# Minibinder variants against a HypC/HybG/HupF family chaperone

Target, a hydrogenase formation chaperone from Pseudomonadota: MCIGIPMQVSAIEPGHAWCEGRGERRRVNTALVGPCEPGDWLLVFLGDAREHISTERAAEVNAALDLVQDAMQGRRARGDAGFELPSQMTTEQLRQLSGQT

Starting binder, 80 residues: GPENEIVLNLKVRRDPETGILRVNLRYRAPRKRFSPRGFYFSAGDLQQAIDAFEEKIGPPQVVPGPEPHTTIYIFRRRLN

Here is the predicted structure of the unmutated complex.
Amino acid sequence: MCIGIPMQVSAIEPGHAWCEGRGERRRVNTALVGPCEPGDWLLVFLGDAREHISTERAAEVNAALDLVQDAMQGRRARGDAGFELPSQMTTEQLRQLSGQT
Amino acid sequence: GPENEIVLNLKVRRDPETGILRVNLRYRAPRKRFSPRGFYFSAGDLQQAIDAFEEKIGPPQVVPGPEPHTTIYIFRRRLN
């Protein structure tokens, strides 16, 4: 299963970076996005960094992936009335993600 | 109207050269909306997500998008 995830750079190597995100730590090919620094956020798919992304976009994508993950885990014990996306986000988080203030 | 409905849209664009799927997700519910920029799926993972959303929200309306190689999935659920 392959879904692009936000990952944060922790260490740099020539042509690669060690990245962490969503409970994973991976050595990621950075050829497509060019130079990286520790702390940078990357959108990673199939072991390749596809884009440099902002912290705000990383949070946005993670919220979308949480929605997908919640749906796929089938939380039937709570009933369907509890499905809300993004169900774990505050009003403040939603403002940040939507760009509305 | 939007006060009594959940709407989730997936706009899926397939890169004809690589087959990589780029997806824009738009979510709207009463007093809530969330429109992340595109992210990436394989076809199998996208189908799993579509099936899960169908189970949680309802069967999607599937329409061609305005751009080439684009399909839009629209899931709707009326709130009580």

The site combined the target's N-terminal loop (Cys2, Ile3, Gly4), a strand surface (Leu43, Phe45, Arg50, Glu51) and a helical stretch from Arg57 to Arg78, followed by Asp80 and Phe83. The helical stretch was charged at both ends, with nonpolar residues such as Val61, Ala64, Leu67, Val68 and Ala71 between them.

All structures were computed, and every statement about binding comes from a prediction of the interface, not from a measurement. Each candidate was made from, and compared with, the template: the best design so far, initially the starting binder. All swaps were in the binder.

## 1. Arg33 to Ser

Swapping Arg33 to Ser left predicted binding unchanged. The arginine, in the binder's third strand, had only grazed target Gln100, and serine found no lasting partner. With small contact gains and a loss elsewhere, the long side chain appeared dispensable, but the swap was not kept.

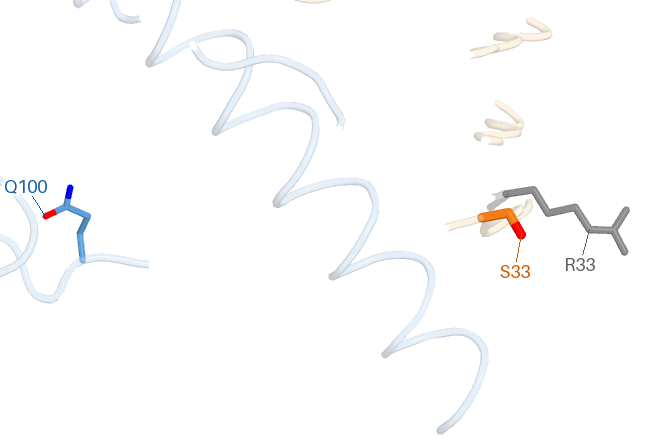
Arg33 to Ser near target Gln100, with the old side chain gray, the new one orange and the target blue. The close-ups each come from a single predicted structure, whose polar contacts are dashed; the text goes by what most predictions agree on, which may be fewer bonds.

## 2. Tyr40 to Thr and Arg77 to Leu

The modelled interaction got weaker with Tyr40 to Thr and Arg77 to Leu. Tyr40, in the fourth strand, had paired its backbone with target Gly4, lain against Leu43, Phe45 and Arg50, and hydrogen-bonded to Glu51. Binder Arg77, in the sixth strand, had hardly reached the target. The candidate could not be placed reliably. Losing the broad aromatic ring seemed the likelier cause, although neither swap was tested alone.

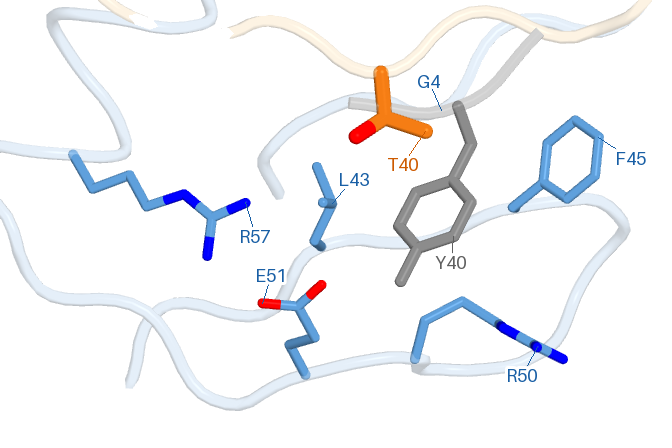
Tyr40 to Thr, laid onto the template's pose, with target Gly4, Leu43, Phe45, Arg50 and Glu51.

## 3. Arg37 to Pro

Arg37 to Pro reduced predicted binding. This loop arginine had sat close to target Arg57, so removing its charge might have eased a repulsion, yet no dependable pose emerged. Proline restricts the backbone and lacks an amide hydrogen, which may have distorted the approach to the binder's fourth strand.

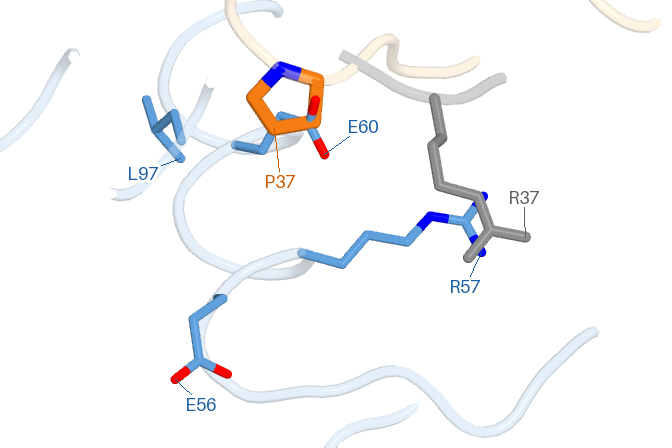
Arg37 to Pro, overlaid on the template's pose, near target Glu56, Arg57 and Glu60.

## 4. Leu8 to Phe and Phe41 to Tyr

With Leu8 to Phe and Phe41 to Tyr, predicted binding fell sharply. Leu8, in the first strand, had brushed target Leu67, while Phe41, in the fourth, had rested on target Ile3. The resulting complex was uncertain. Either extra bulk at position 8 or a hydroxyl in nonpolar surroundings at position 41 could have been responsible.

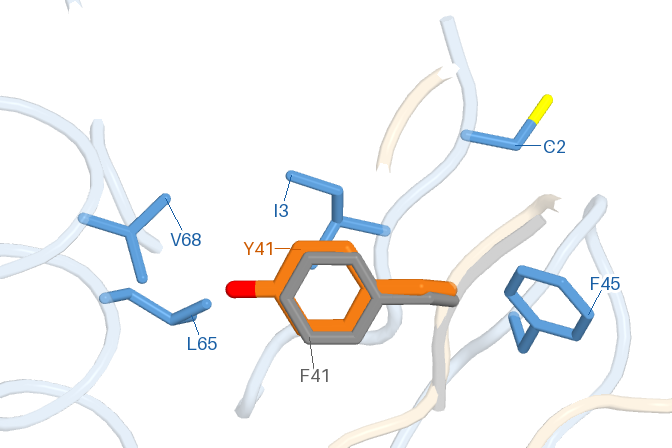
Phe41 to Tyr, placed on the template's pose, among target Ile3, Phe45, Leu65 and Val68.

## 5. Asp45 to Glu

Asp45 to Glu made no appreciable difference to predicted binding. Both side chains, near the start of the binder's helix, lay against target Met1, Cys2 and Ile3. Glutamate lost the hydrogen bond to the backbone of Cys2, while binder Gln48 picked up target Met72. That hydrogen bond did not appear essential.

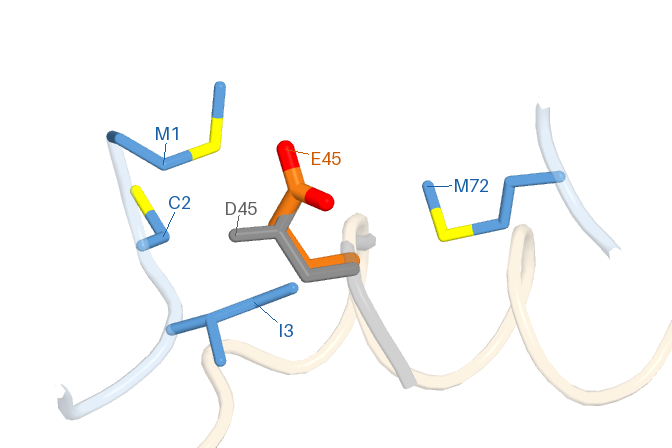
Asp45 to Glu beside target Met1, Cys2, Ile3 and Met72.

## 6. Phe34 to His and Ile57 to Glu

Combining Phe34 to His with Ile57 to Glu weakened the modelled interaction. Phe34, in the third strand, had covered target Glu60, Ala63, Ala64 and Pro86, and binder Ile57, in the helix, had met target Phe83. No trustworthy pose remained. Both swaps put polar groups into largely nonpolar contacts, so either may have been costly.

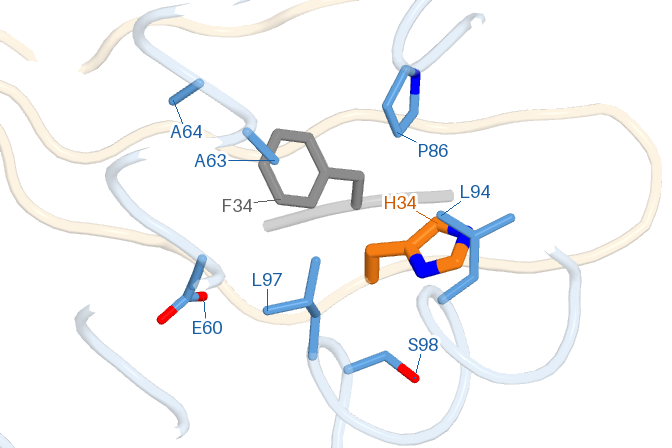
Phe34 to His, superimposed on the template's pose, with target Glu60, Ala63, Ala64 and Pro86.

## 7. Glu55 to Arg

Predicted binding held level after Glu55 to Arg. Reversing this charge on the binder's helix broke a salt bridge with target Arg76 and left the new side chain unpartnered. The binder shifted, its backbone hydrogen bond to target Arg57 passed from Gly38 to Ser35, and its Pro36 reached target Val61. The bridge may have contributed little, or the rearrangement may have compensated.

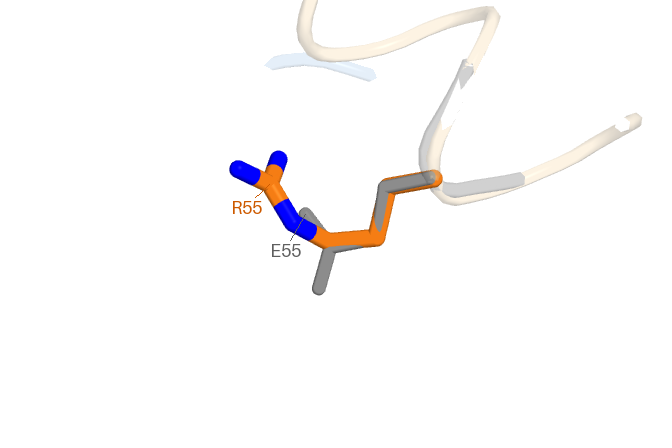
Glu55 to Arg, with the old binder laid onto the new pose and no target residue close enough to draw.

## 8. Phe39 to Leu

Phe39 to Leu greatly improved predicted binding. From the fourth strand, phenylalanine had pressed against Val61, Ala64 and Leu65 on the target's helix. Leucine kept Val61 and Ala64, and the binder settled into a different position.

No added contact explained the gain. A smaller but still hydrophobic side chain may have let the strand sit more comfortably against the helix than the rigid ring had allowed. This candidate became the template.

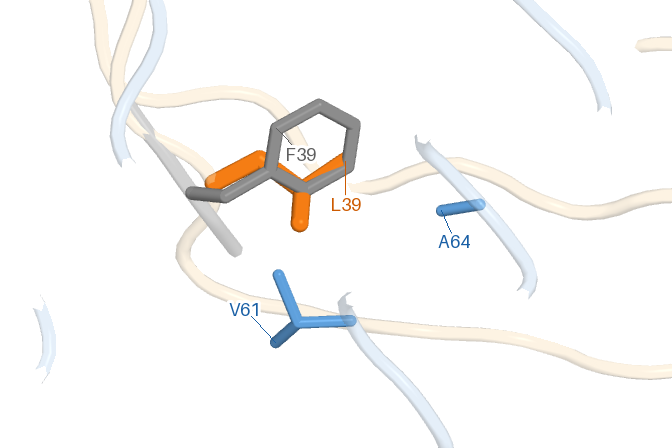
Phe39 to Leu against target Val61 and Ala64, with the old binder laid onto the new pose.

## 9. Phe34 to Ile and Asp45 to Ala

The modelled interaction got stronger with Phe34 to Ile and Asp45 to Ala. Isoleucine preserved the nonpolar contact with target Ala63 and Ala64. Alanine stayed against target Cys2 and Ile3 but gave up aspartate's hydrogen bond to the Cys2 backbone. As the pose moved, binder Ser42 gained a hydrogen bond to that backbone, binder Leu25 left target Leu67, and binder Glu55 approached the similarly charged target Asp80.

Smaller nonpolar side chains may have fitted these surfaces better, though the credit could not be divided between them. Both swaps joined Leu39 in the new template.

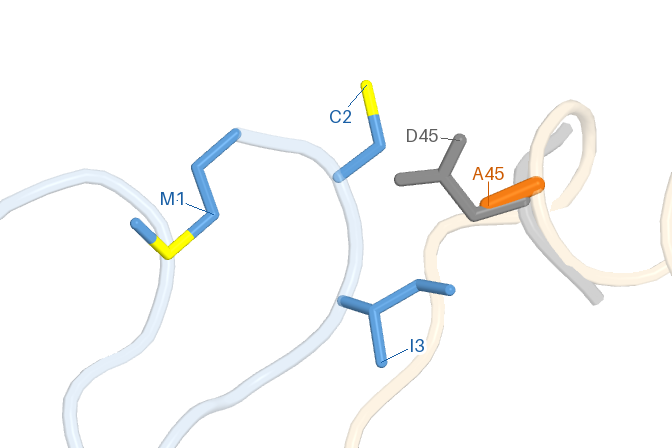
Asp45 to Ala next to target Met1, Cys2 and Ile3.

## 10. Ser42 to Val and Phe53 to Val

Ser42 to Val together with Phe53 to Val greatly reduced predicted binding. Ser42, in a loop, had held target Cys2 through backbone and side-chain hydrogen bonds. Binder Phe53, in the helix, had spanned target Leu67, Val68 and Ala71. The candidate had no well-defined placement, plausibly because valine could supply neither serine's hydroxyl nor the ring's reach.

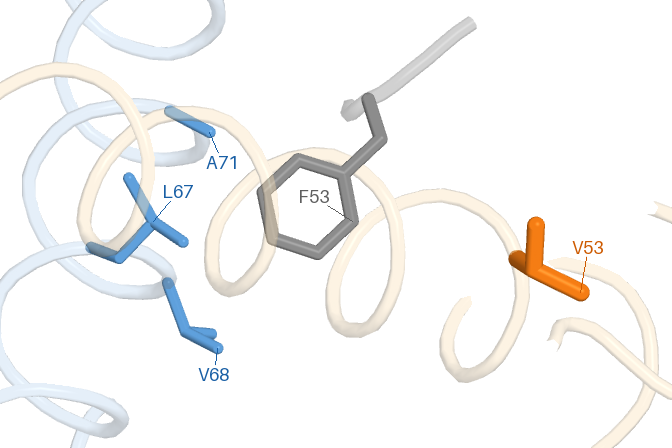
Phe53 to Val, laid onto the template's pose, facing target Leu67, Val68 and Ala71.

## 11. Arg37 to Lys and Gln48 to Glu

A candidate carrying Arg37 to Lys and Gln48 to Glu roughly matched the template in predicted binding. Lysine kept the loop's backbone hydrogen bond to target Arg57, a contact that does not need arginine's side chain. In the binder's helix, Gln48 had leaned on target Phe83, whereas glutamate only skimmed Met1 and Met72. Binder Ala52 also lost target Arg75, and binder Glu55 moved away from target Asp80, so small effects may have cancelled.

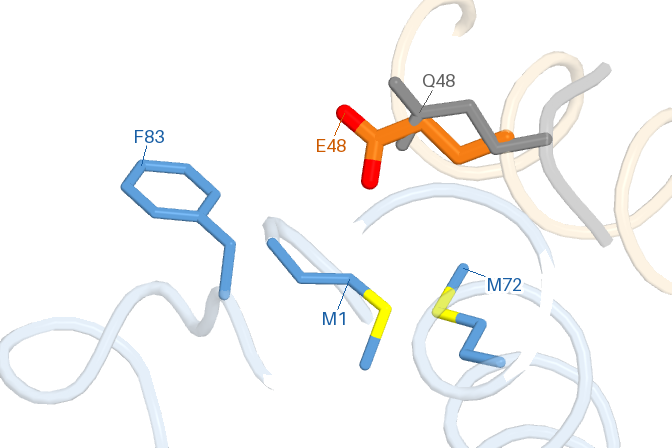
Gln48 to Glu with target Met1, Met72 and Phe83.

## 12. Gly38 to Arg and Arg77 to Gln

Predicted binding was unchanged by Gly38 to Arg and Arg77 to Gln. In the fourth strand, Arg38 retained the backbone hydrogen bond to target Arg57 and formed a salt bridge with target Glu51, while bringing its positive charge near Arg57. In the shifted pose, binder Arg22 lost the same bridge and the same repulsion, suggesting that one arginine had simply replaced another. Neither residue at position 77 engaged the target consistently.

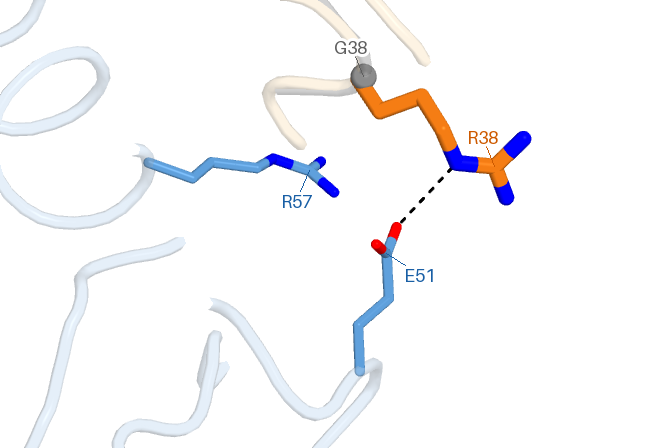
Gly38 to Arg near target Glu51 and Arg57, with the old binder overlaid on the new pose.

## 13. Leu39 to Gly and Phe53 to Ile

Leu39 to Gly and Phe53 to Ile made the modelled interaction much weaker. Both positions had faced the target's helix, Leu39 at Val61 and Phe53 at Leu67, Val68 and Ala71. No convincing complex was predicted. Glycine removes the side chain and can loosen a strand, while isoleucine covers less surface than phenylalanine, so lost hydrophobic packing at either position was a reasonable explanation.

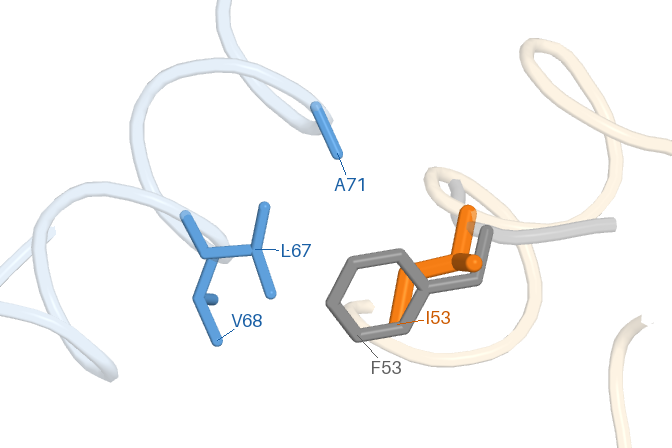
Phe53 to Ile, set on the template's pose, opposite target Leu67, Val68 and Ala71.

## 14. Ala49 to Arg and Lys56 to Ile

A large drop in predicted binding followed Ala49 to Arg and Lys56 to Ile, both in the binder's helix. Alanine had only lightly met target Val68 and Met72, whereas arginine pressed against both and reached Ile3. Isoleucine kept lysine's contact with target Ala71.

The binder shifted, its Glu55 gained a backbone hydrogen bond to target Arg78, and its Phe53 lost target Leu67. A bulky charged residue may have wedged the nonpolar surfaces apart, although a contribution from Ile56 could not be excluded.

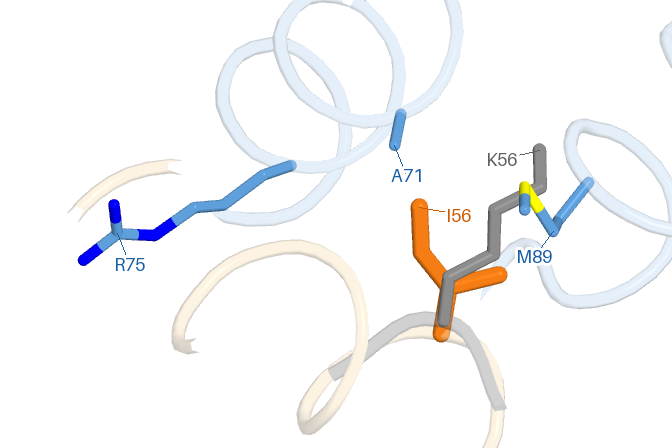
Lys56 to Ile near target Ala71, Arg75 and Met89, with the old binder laid onto the new pose.

## 15. Lys56 to Glu

Lys56 to Glu left the modelled interaction about as strong as before. Both residues rested on target Ala71, and no other contact changed. That packing probably relied on the side chain's hydrocarbon stem more than on the charge at its tip.

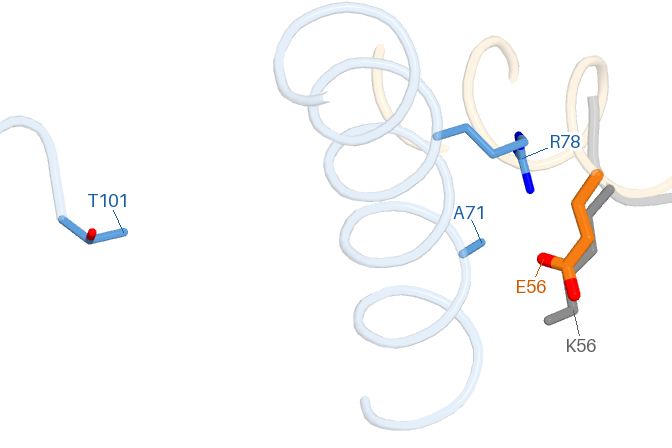
Lys56 to Glu with target Ala71, Arg78 and Thr101.

## 16. Gly44 to Glu

After Gly44 to Glu, predicted binding stayed about the same. Neither residue at this position in the binder's helix made a persistent contact with the target, which probably explained why added size and charge were tolerated.

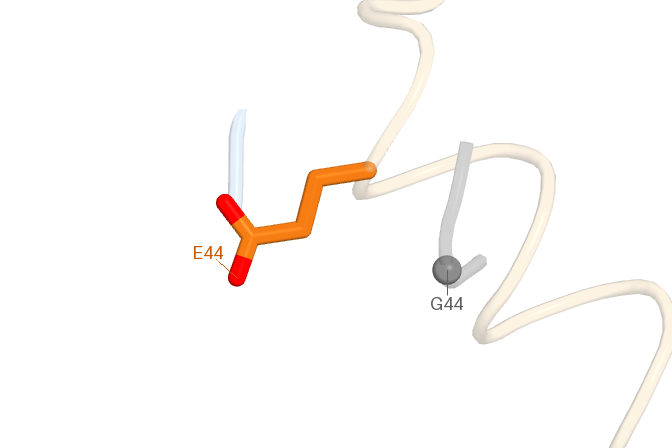
Gly44 to Glu, with no target residue near enough to be shown.

## 17. Tyr27 to Trp and Glu55 to Asp

Pairing Tyr27 to Trp with Glu55 to Asp neither improved nor reduced predicted binding. In the second strand, tryptophan took over tyrosine's contact with target Leu67. Aspartate kept the template's salt bridges to target Arg75 and Arg78 and no longer lay near Asp80. Although the pose moved and binder Ala52 lost target Arg75, these conservative swaps apparently preserved the relevant chemistry.

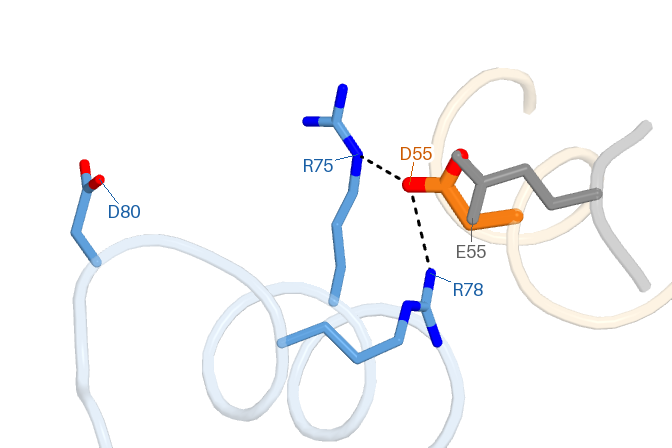
Glu55 to Asp among target Arg75, Arg78 and Asp80.

## 18. Pro36 to Trp

With Pro36 to Trp, the modelled interaction became far weaker. The loop proline had sat against target Glu60 and Ala64. Tryptophan kept both, added Ala63 and Met89, and hydrogen-bonded to the Glu60 backbone.

The binder shifted, and although its Leu25 regained target Leu67, its Ile34 lost target Ala63 and its Gly38 lost the backbone hydrogen bond to target Arg57. The large ring, or the loss of proline's rigidity, may have disturbed neighbouring residues enough to outweigh the new contacts.

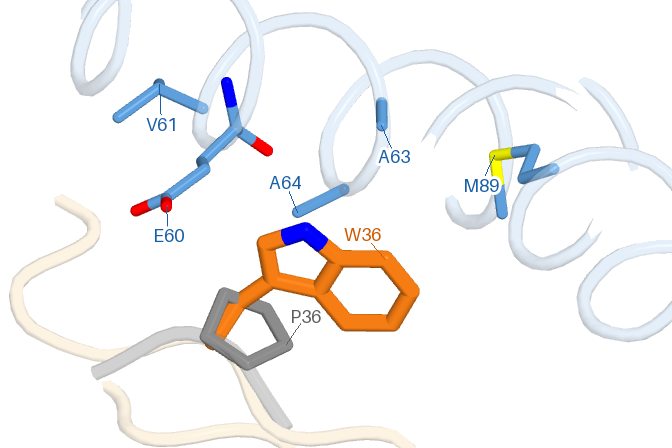
Pro36 to Trp by target Glu60, Ala63, Ala64 and Met89, with the old binder superimposed on the new pose.

## The best design and what the target favored

Candidate 9 ranked best, with predicted binding far above that of the starting binder. It carried Phe34 to Ile, Phe39 to Leu and Asp45 to Ala.

Final sequence: GPENEIVLNLKVRRDPETGILRVNLRYRAPRKRISPRGLYFSAGALQQAIDAFEEKIGPPQVVPGPEPHTTIYIFRRRLN

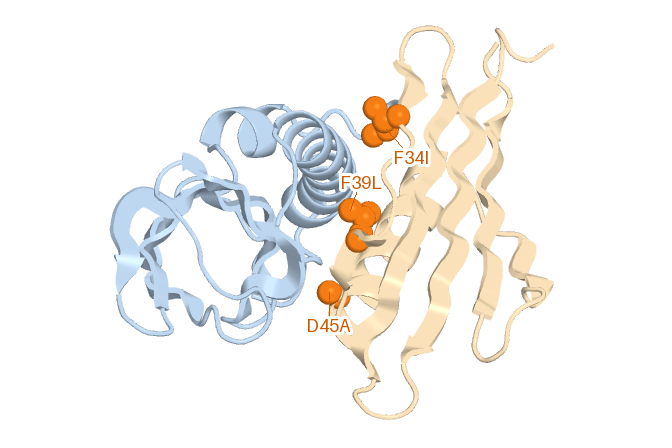
The whole final complex, with the target pale blue, the binder pale orange and side chains that differ from the start as orange spheres.

The predictions favored a binder whose backbone hydrogen-bonded to the target: Tyr40 to target Gly4, Ser42 to target Cys2, and positions 37 and 38 to target Arg57. Alongside these bonds, the best design kept the Tyr40 ring on the target's strand surface, Phe41 on target Ile3 and a small hydroxyl side chain at 42. Alanine sufficed at 45.

Against the target's helix, the predictions favored nonpolar side chains of fitting size. Leucine at binder position 39, facing target Val61, had the clearest support. The evidence for isoleucine at 34, a small residue at 49 and phenylalanine at 53 came only from paired swaps. Charge changes at binder positions 33, 44, 48, 55 and 56 made little predicted difference.

The predictions argued against proline at 37 and tryptophan at 36. Less directly, they disfavored stripping side chains down at 39, 40 or 53, and placing polar or charged groups in nonpolar contacts. Extra contacts were no guarantee of stronger predicted binding when they came with a loss of existing packing or backbone bonds.